Client: I have a 64-residue minibinder for ClpS, the ATP-dependent Clp protease adapter protein, from Planctomycetota.

The target sequence is: MASKSNAAVAEPEVATAAEPRQKRRQKPKRQPRYHVILWNDDDHTYSYVIQMMQKLFGHPQEKGFQIAEQVDKQGRAVCLTTTFEHAELKRDQIHAFGPDPGIPRCKGSMSATIEPETDVEN

The starting design is: GLYKEFDEVMYSLLKLLVPNPEKIPGAERIHEIIEEMLDAQKGDPEEKKEIIEKARKVLEELAQ

Here is the predicted structure of the unmutated complex.
Amino acid sequence: MASKSNAAVAEPEVATAAEPRQKRRQKPKRQPRYHVILWNDDDHTYSYVIQMMQKLFGHPQEKGFQIAEQVDKQGRAVCLTTTFEHAELKRDQIHAFGPDPGIPRCKGSMSATIEPETDVEN
Amino acid sequence: GLYKEFDEVMYSLLKLLVPNPEKIPGAERIHEIIEEMLDAQKGDPEEKKEIIEKARKVLEELAQ
């Protein structure tokens, strides 16, 4: 007959991050931000992306290279995170950048889209 | 996928910069030769070959 309501463990997941950064996850009071996304394709070169990132975003050569690698290996990369209207301008600039002169079959620009940044994202 | 040009030499130079561009001796030379390679995309094959050879020498000097 020993009936007993198993006291719920006092929930032991205290292995909390343990550091006193006790930053609660609060919502920042700022306007939403948006990512400008560059998408992979089969008609452009790394050099094209490096130059485009430099000319449109002011990114140094090595950052443009990292973006090109992400596009090539992961299918997409974030070029910039900014306000919605600024992101629209940059997307339109990417779409207007033109064909890759190093690829004879290339007929136009790379593709870009805008997506909202999520709160507390990486 | 994206195409890589210049026989990998440009990407080897860029990889030297990625960790800490300001701490790499000769970083300015690397940036300059890469800019020459980017500008040579529209050049004929002989211009590209010359730039590749120049860049390879820079890479060899800095990789030692």

How does it sit?

Consultant: All structures and binding effects here are computed estimates, with no experimental test behind them. The binder's N-terminal loop lies along the target, placing Leu2 in a pocket of target residues His44, Tyr46, Ala68, Val71 and Asp72. Binder Tyr3 pairs its backbone with target His44 and Tyr46. The first helix covers target Phe65 with Tyr11, Leu14 and Lys15, while the second meets target Ser47, Gln51, Gln61 and Glu62.

Client: What happens on changing the binder's tyrosine 3 to proline?

Consultant: That is predicted to be damaging. Besides its backbone pairing, Tyr3 hydrogen-bonds to target Asp42 and Arg105 and rests against Thr45 and Ile103. Proline only grazes this stretch, and binder Leu2 loses target His44 and Val71. Proline has no backbone amide hydrogen to donate, which probably undermines the pairing.

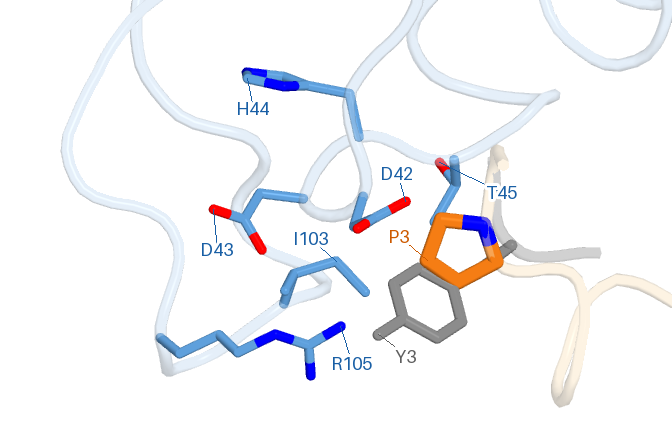
Tyrosine 3 to proline, with the old side chain gray, the new one orange and target residues, including His44, Thr45 and Arg105, blue. Each close-up shows one of several predicted models, with close polar atoms joined by dashes; the text counts only contacts that most of the models share.

Client: What about glutamate 5 to isoleucine with methionine 10 to leucine?

Consultant: This variant scores far below the start. Originally, Glu5 touches target Thr45 and hydrogen-bonds to Ser47, while Met10 just brushes target Ser47 and Ile50. The variant cannot be placed reliably, so there are no new contacts to interpret.

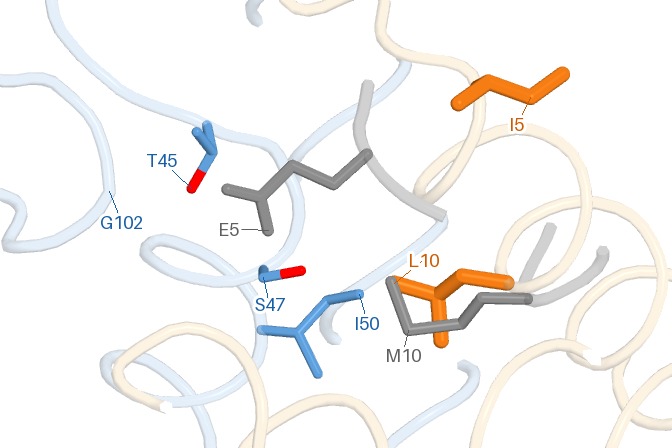
Glutamate 5 to isoleucine and methionine 10 to leucine, overlaid on the earlier pose beside target Thr45, Ser47 and Ile50.

Client: And methionine 10 to leucine alone?

Consultant: Computed binding goes down from the start. Leucine skims target Ser47 and Ile50 much as methionine does, so its own contacts don't explain the drop. Elsewhere, binder Tyr3 loses its hydrogen bond to target Asp42, and binder His31 trades one with target Glu62 for one with Gln61, suggesting an indirect effect.

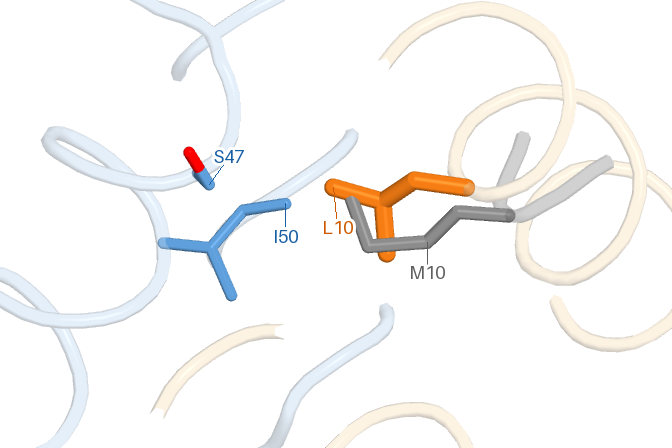
Methionine 10 to leucine, near target Ser47 and Ile50.

Client: How does glutamate 5 to isoleucine fare by itself?

Consultant: It scores below the start. Isoleucine keeps contact with target Thr45 and reaches Gly102 and Ile103, but its hydrocarbon side chain cannot hydrogen-bond to Ser47. That polar link seems worth more than the added packing.

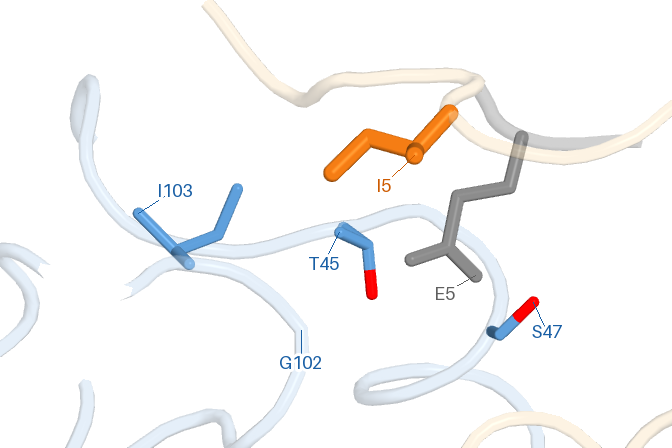
Glutamate 5 to isoleucine, with target Thr45, Ser47, Gly102 and Ile103.

Client: What does glycine 1 to isoleucine do?

Consultant: The substitution is predicted to be damaging. Gly1 makes backbone hydrogen bonds to target Asp41 and Asp42. Isoleucine keeps the Asp41 bond, adds bonds to target Asn40 and Asp72, and settles against Tyr46, Ala68 and Val71. However, binder Leu2 loses Ala68, Val71 and its bond to Asp72. The hydrophobic neighbors apparently compete for the same pocket.

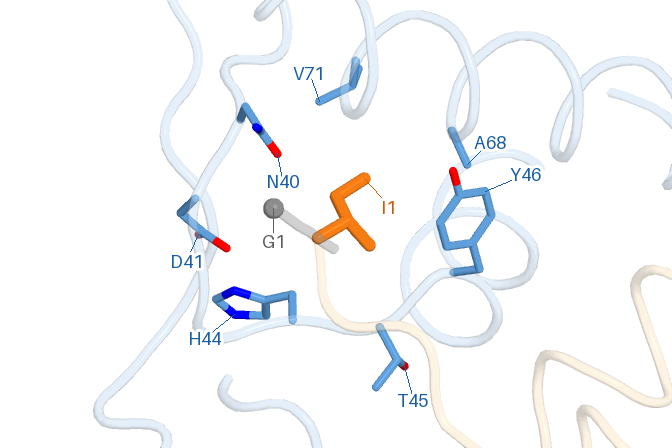
Glycine 1 to isoleucine, among target Asn40, Asp41, Tyr46, Ala68 and Val71.

Client: In the second helix, what about isoleucine 30 to tyrosine with histidine 31 to isoleucine?

Consultant: Computed binding goes down sharply, and no dependable bound arrangement emerges. In the start, Ile30 hardly reaches target Gln61, whereas His31 lies against it and hydrogen-bonds to target Glu62. Isoleucine's side chain cannot supply that bond, but the bulky tyrosine could also be responsible.

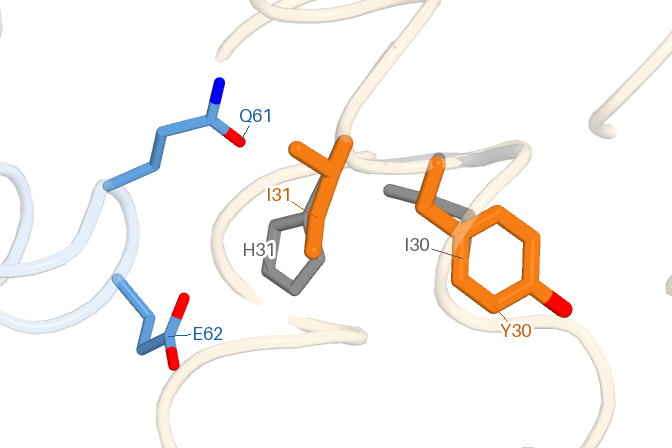
Isoleucine 30 to tyrosine and histidine 31 to isoleucine, overlaid on the earlier pose beside target Gln61 and Glu62.

Client: And glycine 1 to asparagine with aspartate 39 to valine?

Consultant: That pair scores far below the start. Gly1's bonds to target Asp41 and Asp42 disappear, as does Asp39's faint contact with target Gln51, and neither replacement finds a lasting partner. Binder Leu2 loses target His44, Tyr46 and Ala68, while binder Asp7 moves onto target Thr45 and Tyr46. The loop appears to slip, though neither substitution can be singled out.

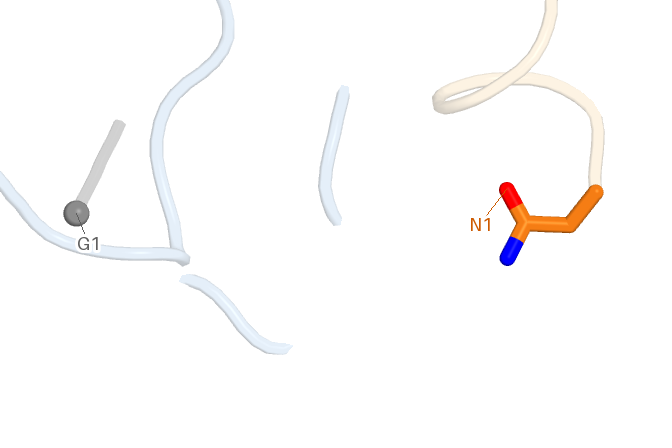
Glycine 1 to asparagine, with the old binder superimposed on the new pose.

Client: What comes of methionine 10 to valine with isoleucine 34 to threonine?

Consultant: Together they are predicted to be damaging. Val10 still brushes target Ser47 and Ile50, and Thr34 still meets target Gln61. Farther away, binder Gly1 loses its bonds to target Asp41 and Asp42, and binder Leu2 loses target His44. Smaller side chains in the helices may alter how the loop is presented.

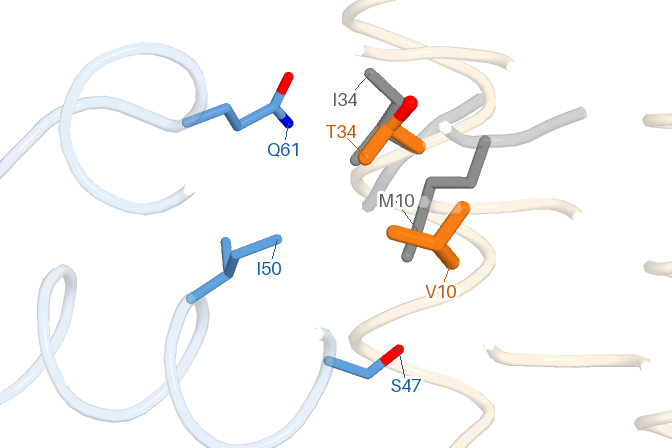
Methionine 10 to valine and isoleucine 34 to threonine, with target Ser47, Ile50 and Gln61.

Client: How about leucine 2 to asparagine?

Consultant: Computed binding goes down. Leucine fills the pocket around target Tyr46, Ala68 and Val71, whereas asparagine holds no persistent contact. Binder Gly1 and Tyr3 also lose their bonds to target Asp42. A polar amide is probably a poor match for this largely nonpolar hollow, leaving the loop without its anchor.

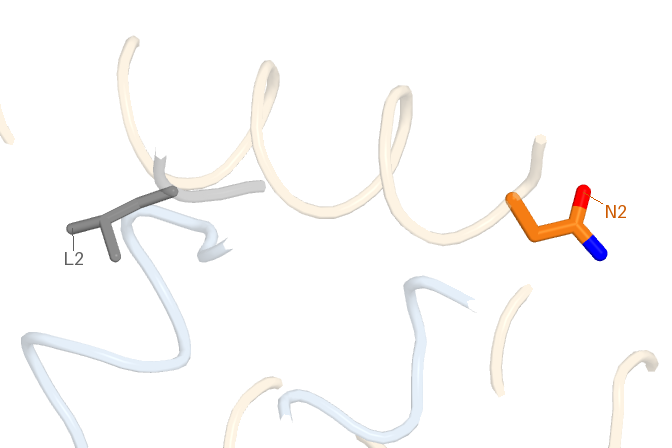
Leucine 2 to asparagine, with the old binder superimposed on the new pose.

Client: What if glutamate 5 to isoleucine accompanies histidine 31 to isoleucine?

Consultant: The variant scores far below the start, and its position on the target is uncertain. It removes the side chains that hydrogen-bond to target Ser47 and Glu62. Since Ile5 alone costs less, replacing His31 seems to add to the harm.

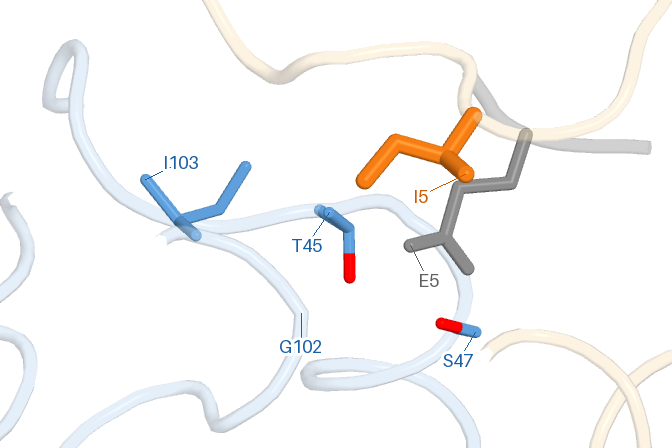
Glutamate 5 to isoleucine, beside target Thr45, Ser47, Gly102 and Ile103.

Client: And leucine 17 to alanine with leucine 38 to lysine?

Consultant: This is predicted to be severely damaging, with no trustworthy placement of the binder. In the start, Leu17 only skims target Glu62, while Leu38 rests on target Ser47 and Gln51. A charge at that packed site may be costly, or alanine may weaken the binder's own core.

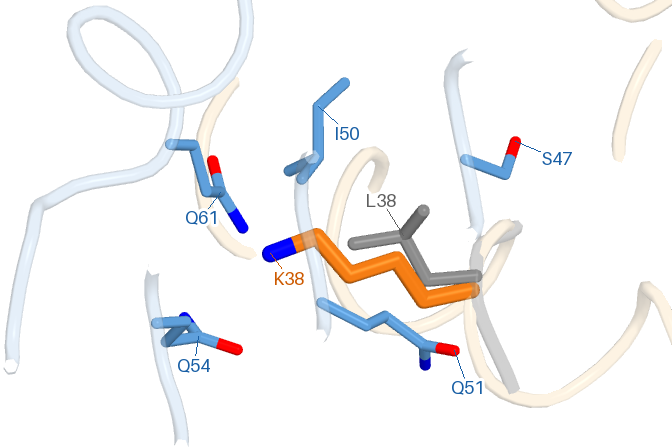
Leucine 38 to lysine, overlaid on the earlier pose near target Ser47, Ile50 and Gln51.

Client: What about tyrosine 3 to asparagine with isoleucine 34 to valine?

Consultant: Computed binding goes down a long way. Val34 retains the contact with target Gln61, but Asn3 gives up the pairing with target His44 and Tyr46 and bonds to the Gly102 backbone instead. Binder Gly1 and Leu2 lose contacts too. The loop seems displaced, although either substitution could contribute.

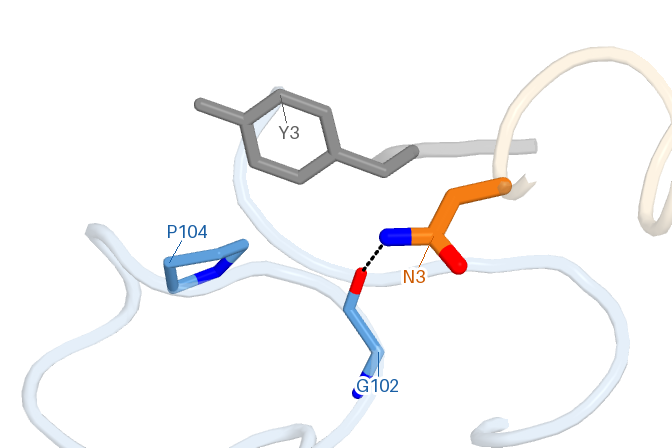
Tyrosine 3 to asparagine, with the old binder superimposed on the new pose near target Gly102 and Pro104.

Client: How does tyrosine 3 to histidine do with leucine 14 to tryptophan?

Consultant: It scores far below the start, and the modeled complex is too uncertain to read. Leu14 normally fits against target Gln61 and Phe65, where tryptophan may be too large. Histidine might also fail to reproduce Tyr3's contacts with target Ile103 and Arg105.

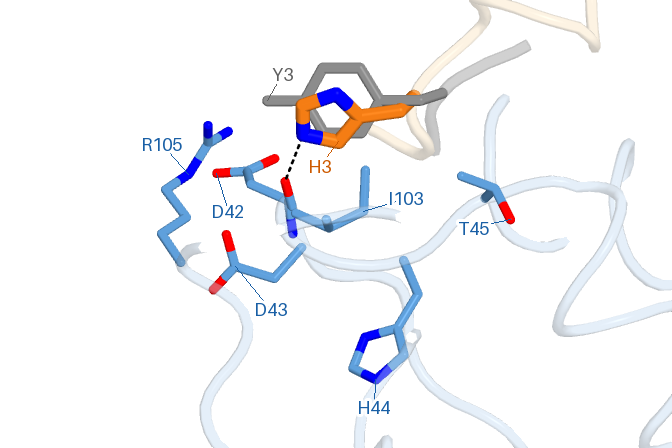
Tyrosine 3 to histidine, with target Asp42, His44, Thr45, Ile103 and Arg105.

Client: And tyrosine 3 to lysine with isoleucine 34 to phenylalanine?

Consultant: Computed binding goes up greatly, making this the best design so far, and both substitutions carry forward. Lys3 gives up tyrosine's bonds to target Asp42 and Arg105 but preserves the pairing with His44 and Tyr46 and the contact with Thr45. Phe34 keeps target Gln61 and also reaches Ile50, a nonpolar surface suited to an aromatic ring.

Elsewhere, binder Leu2 takes over Gly1's backbone bond to target Asp41, and binder Glu5 gains a bond to the backbone of target Ser47, although binder Leu38 loses that serine. Fuller packing and a reseated loop plausibly explain the gain, but neither substitution can be credited alone.

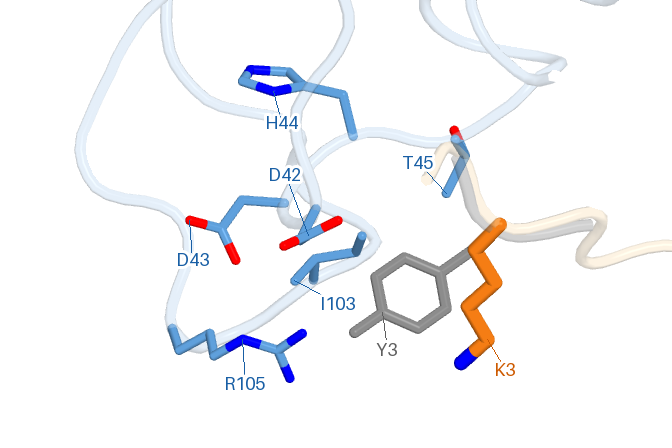
Tyrosine 3 to lysine, with target Asp42, His44, Thr45, Ile103 and Arg105.

Client: From there, what does glutamate 5 to tyrosine do?

Consultant: It is predicted to be strongly damaging. Glu5 hydrogen-bonds to both the side chain and backbone of target Ser47. Tyrosine lies against target Thr45 and Ile103 without those bonds. As with isoleucine here, packing toward Ile103 appears not to compensate.

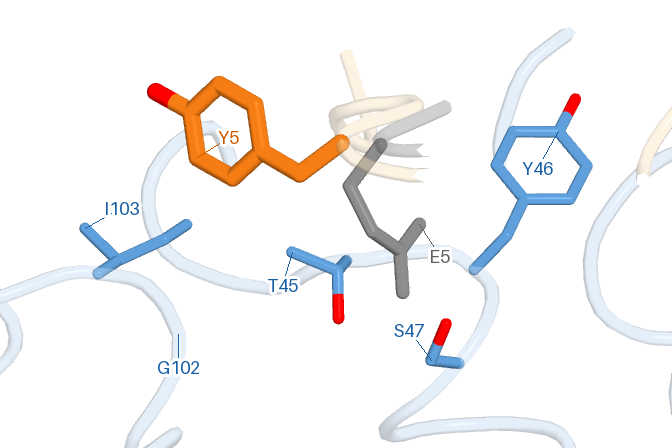
Glutamate 5 to tyrosine, near target Thr45, Ser47 and Ile103.

Client: What about lysine 3 to glutamate with histidine 31 to asparagine?

Consultant: That variant scores far below the best design so far and has no reliable bound position. Lys3 pairs with target His44 and Tyr46, and glutamate would bring negative charge near the acidic stretch just before them. Asparagine might also lose His31's bond to target Glu62. Either explanation is tentative.

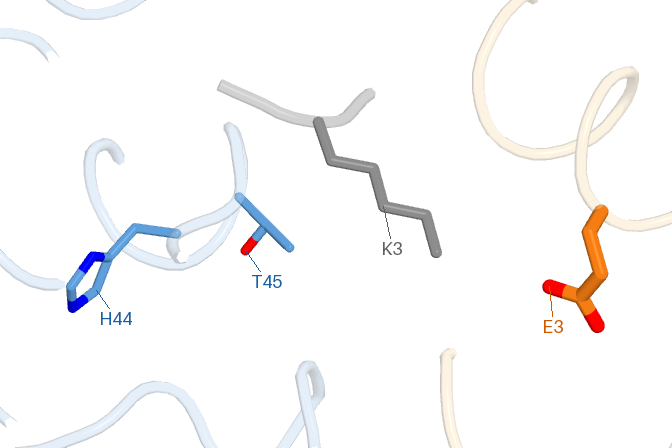
Lysine 3 to glutamate, overlaid on the earlier pose beside target His44 and Thr45.

Client: And phenylalanine 6 to leucine?

Consultant: This is predicted to be advantageous, so Leu6 joins Lys3 and Phe34 in the best design so far. Phe6 rests against target Ser47, whereas leucine only brushes it. The contacts don't explain the gain, though a smaller side chain might let the loop settle more easily.

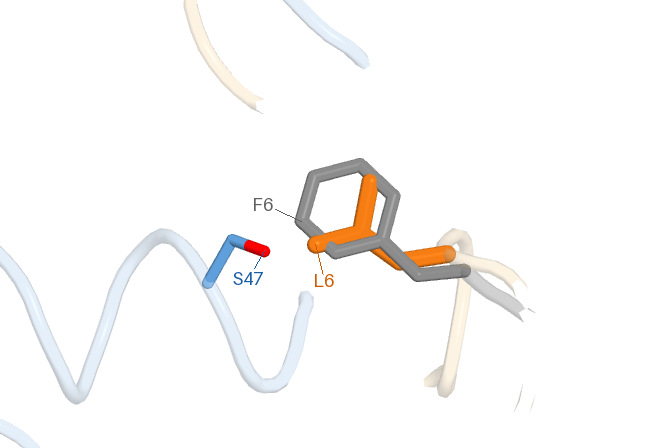
Phenylalanine 6 to leucine, beside target Ser47.

Client: What happens with leucine 16 to asparagine?

Consultant: Computed binding goes down from the best design so far, so leucine stays. Neither residue has a lasting contact with the target. Asparagine favors helices less than leucine does, so it may unsettle the binder's first helix.

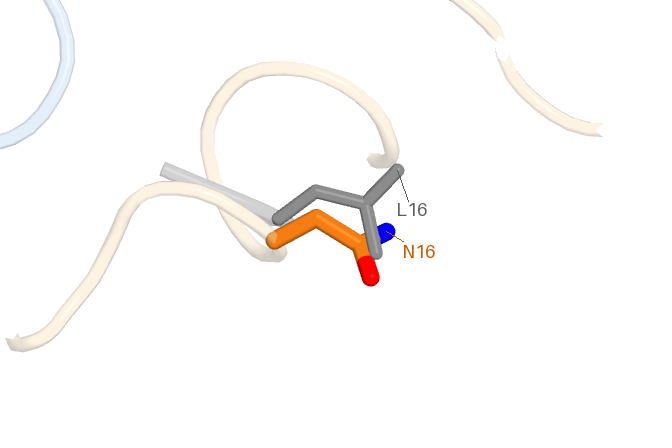
Leucine 16 to asparagine, with no target residue near enough to be drawn.

Client: Which design is best overall?

Consultant: The one combining tyrosine 3 to lysine, phenylalanine 6 to leucine and isoleucine 34 to phenylalanine. It scores far above the start, and its interface is predicted with confidence.

Its sequence is: GLKKELDEVMYSLLKLLVPNPEKIPGAERIHEIFEEMLDAQKGDPEEKKEIIEKARKVLEELAQ

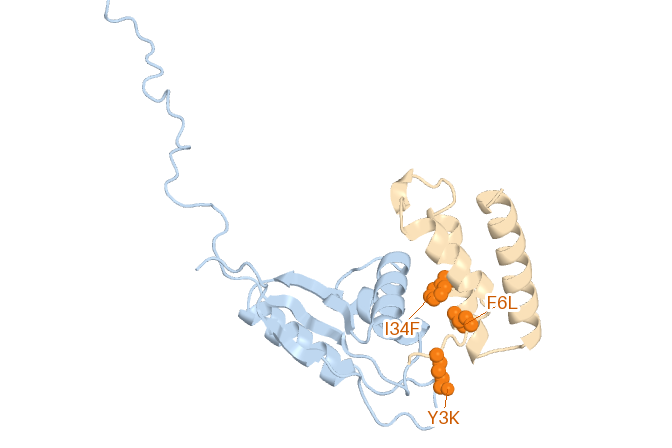
The whole final complex, with the target pale blue, the binder pale orange and the side chains that differ from the start as orange spheres.

Client: So what does this target want from a binder?

Consultant: The predictions favor a well-seated N-terminal loop. Glycine at position 1 leaves room for a hydrophobic Leu2 in the pocket around target Tyr46, Ala68 and Val71. Position 3 needs to keep its backbone paired with target His44 and Tyr46, which both tyrosine and lysine allow, the latter despite the like charge of nearby target Arg105. Position 5 favors glutamate, hydrogen-bonded to target Ser47.

On the helices, the favored design covers target Phe65 with Tyr11, Leu14 and Lys15, and that lysine also forms a salt bridge with target Glu69. Polar His31 and Glu35 hydrogen-bond to target Glu62 and Gln61, respectively, while Leu38 lies against target Gln51. Aromatic Phe34, favored in combination with Lys3, reaches target Ile50, and leucine is preferred to phenylalanine at binder position 6.

The predictions argue against a competing hydrophobic side chain at position 1, a polar amide at 2, proline at 3, and trading hydrogen bonds for packing at 5. They also favor keeping His31, though that evidence comes only from paired substitutions. Even binder Met10 and Leu16 deserve care, since computed binding can go down through residues that make little or no contact with the target.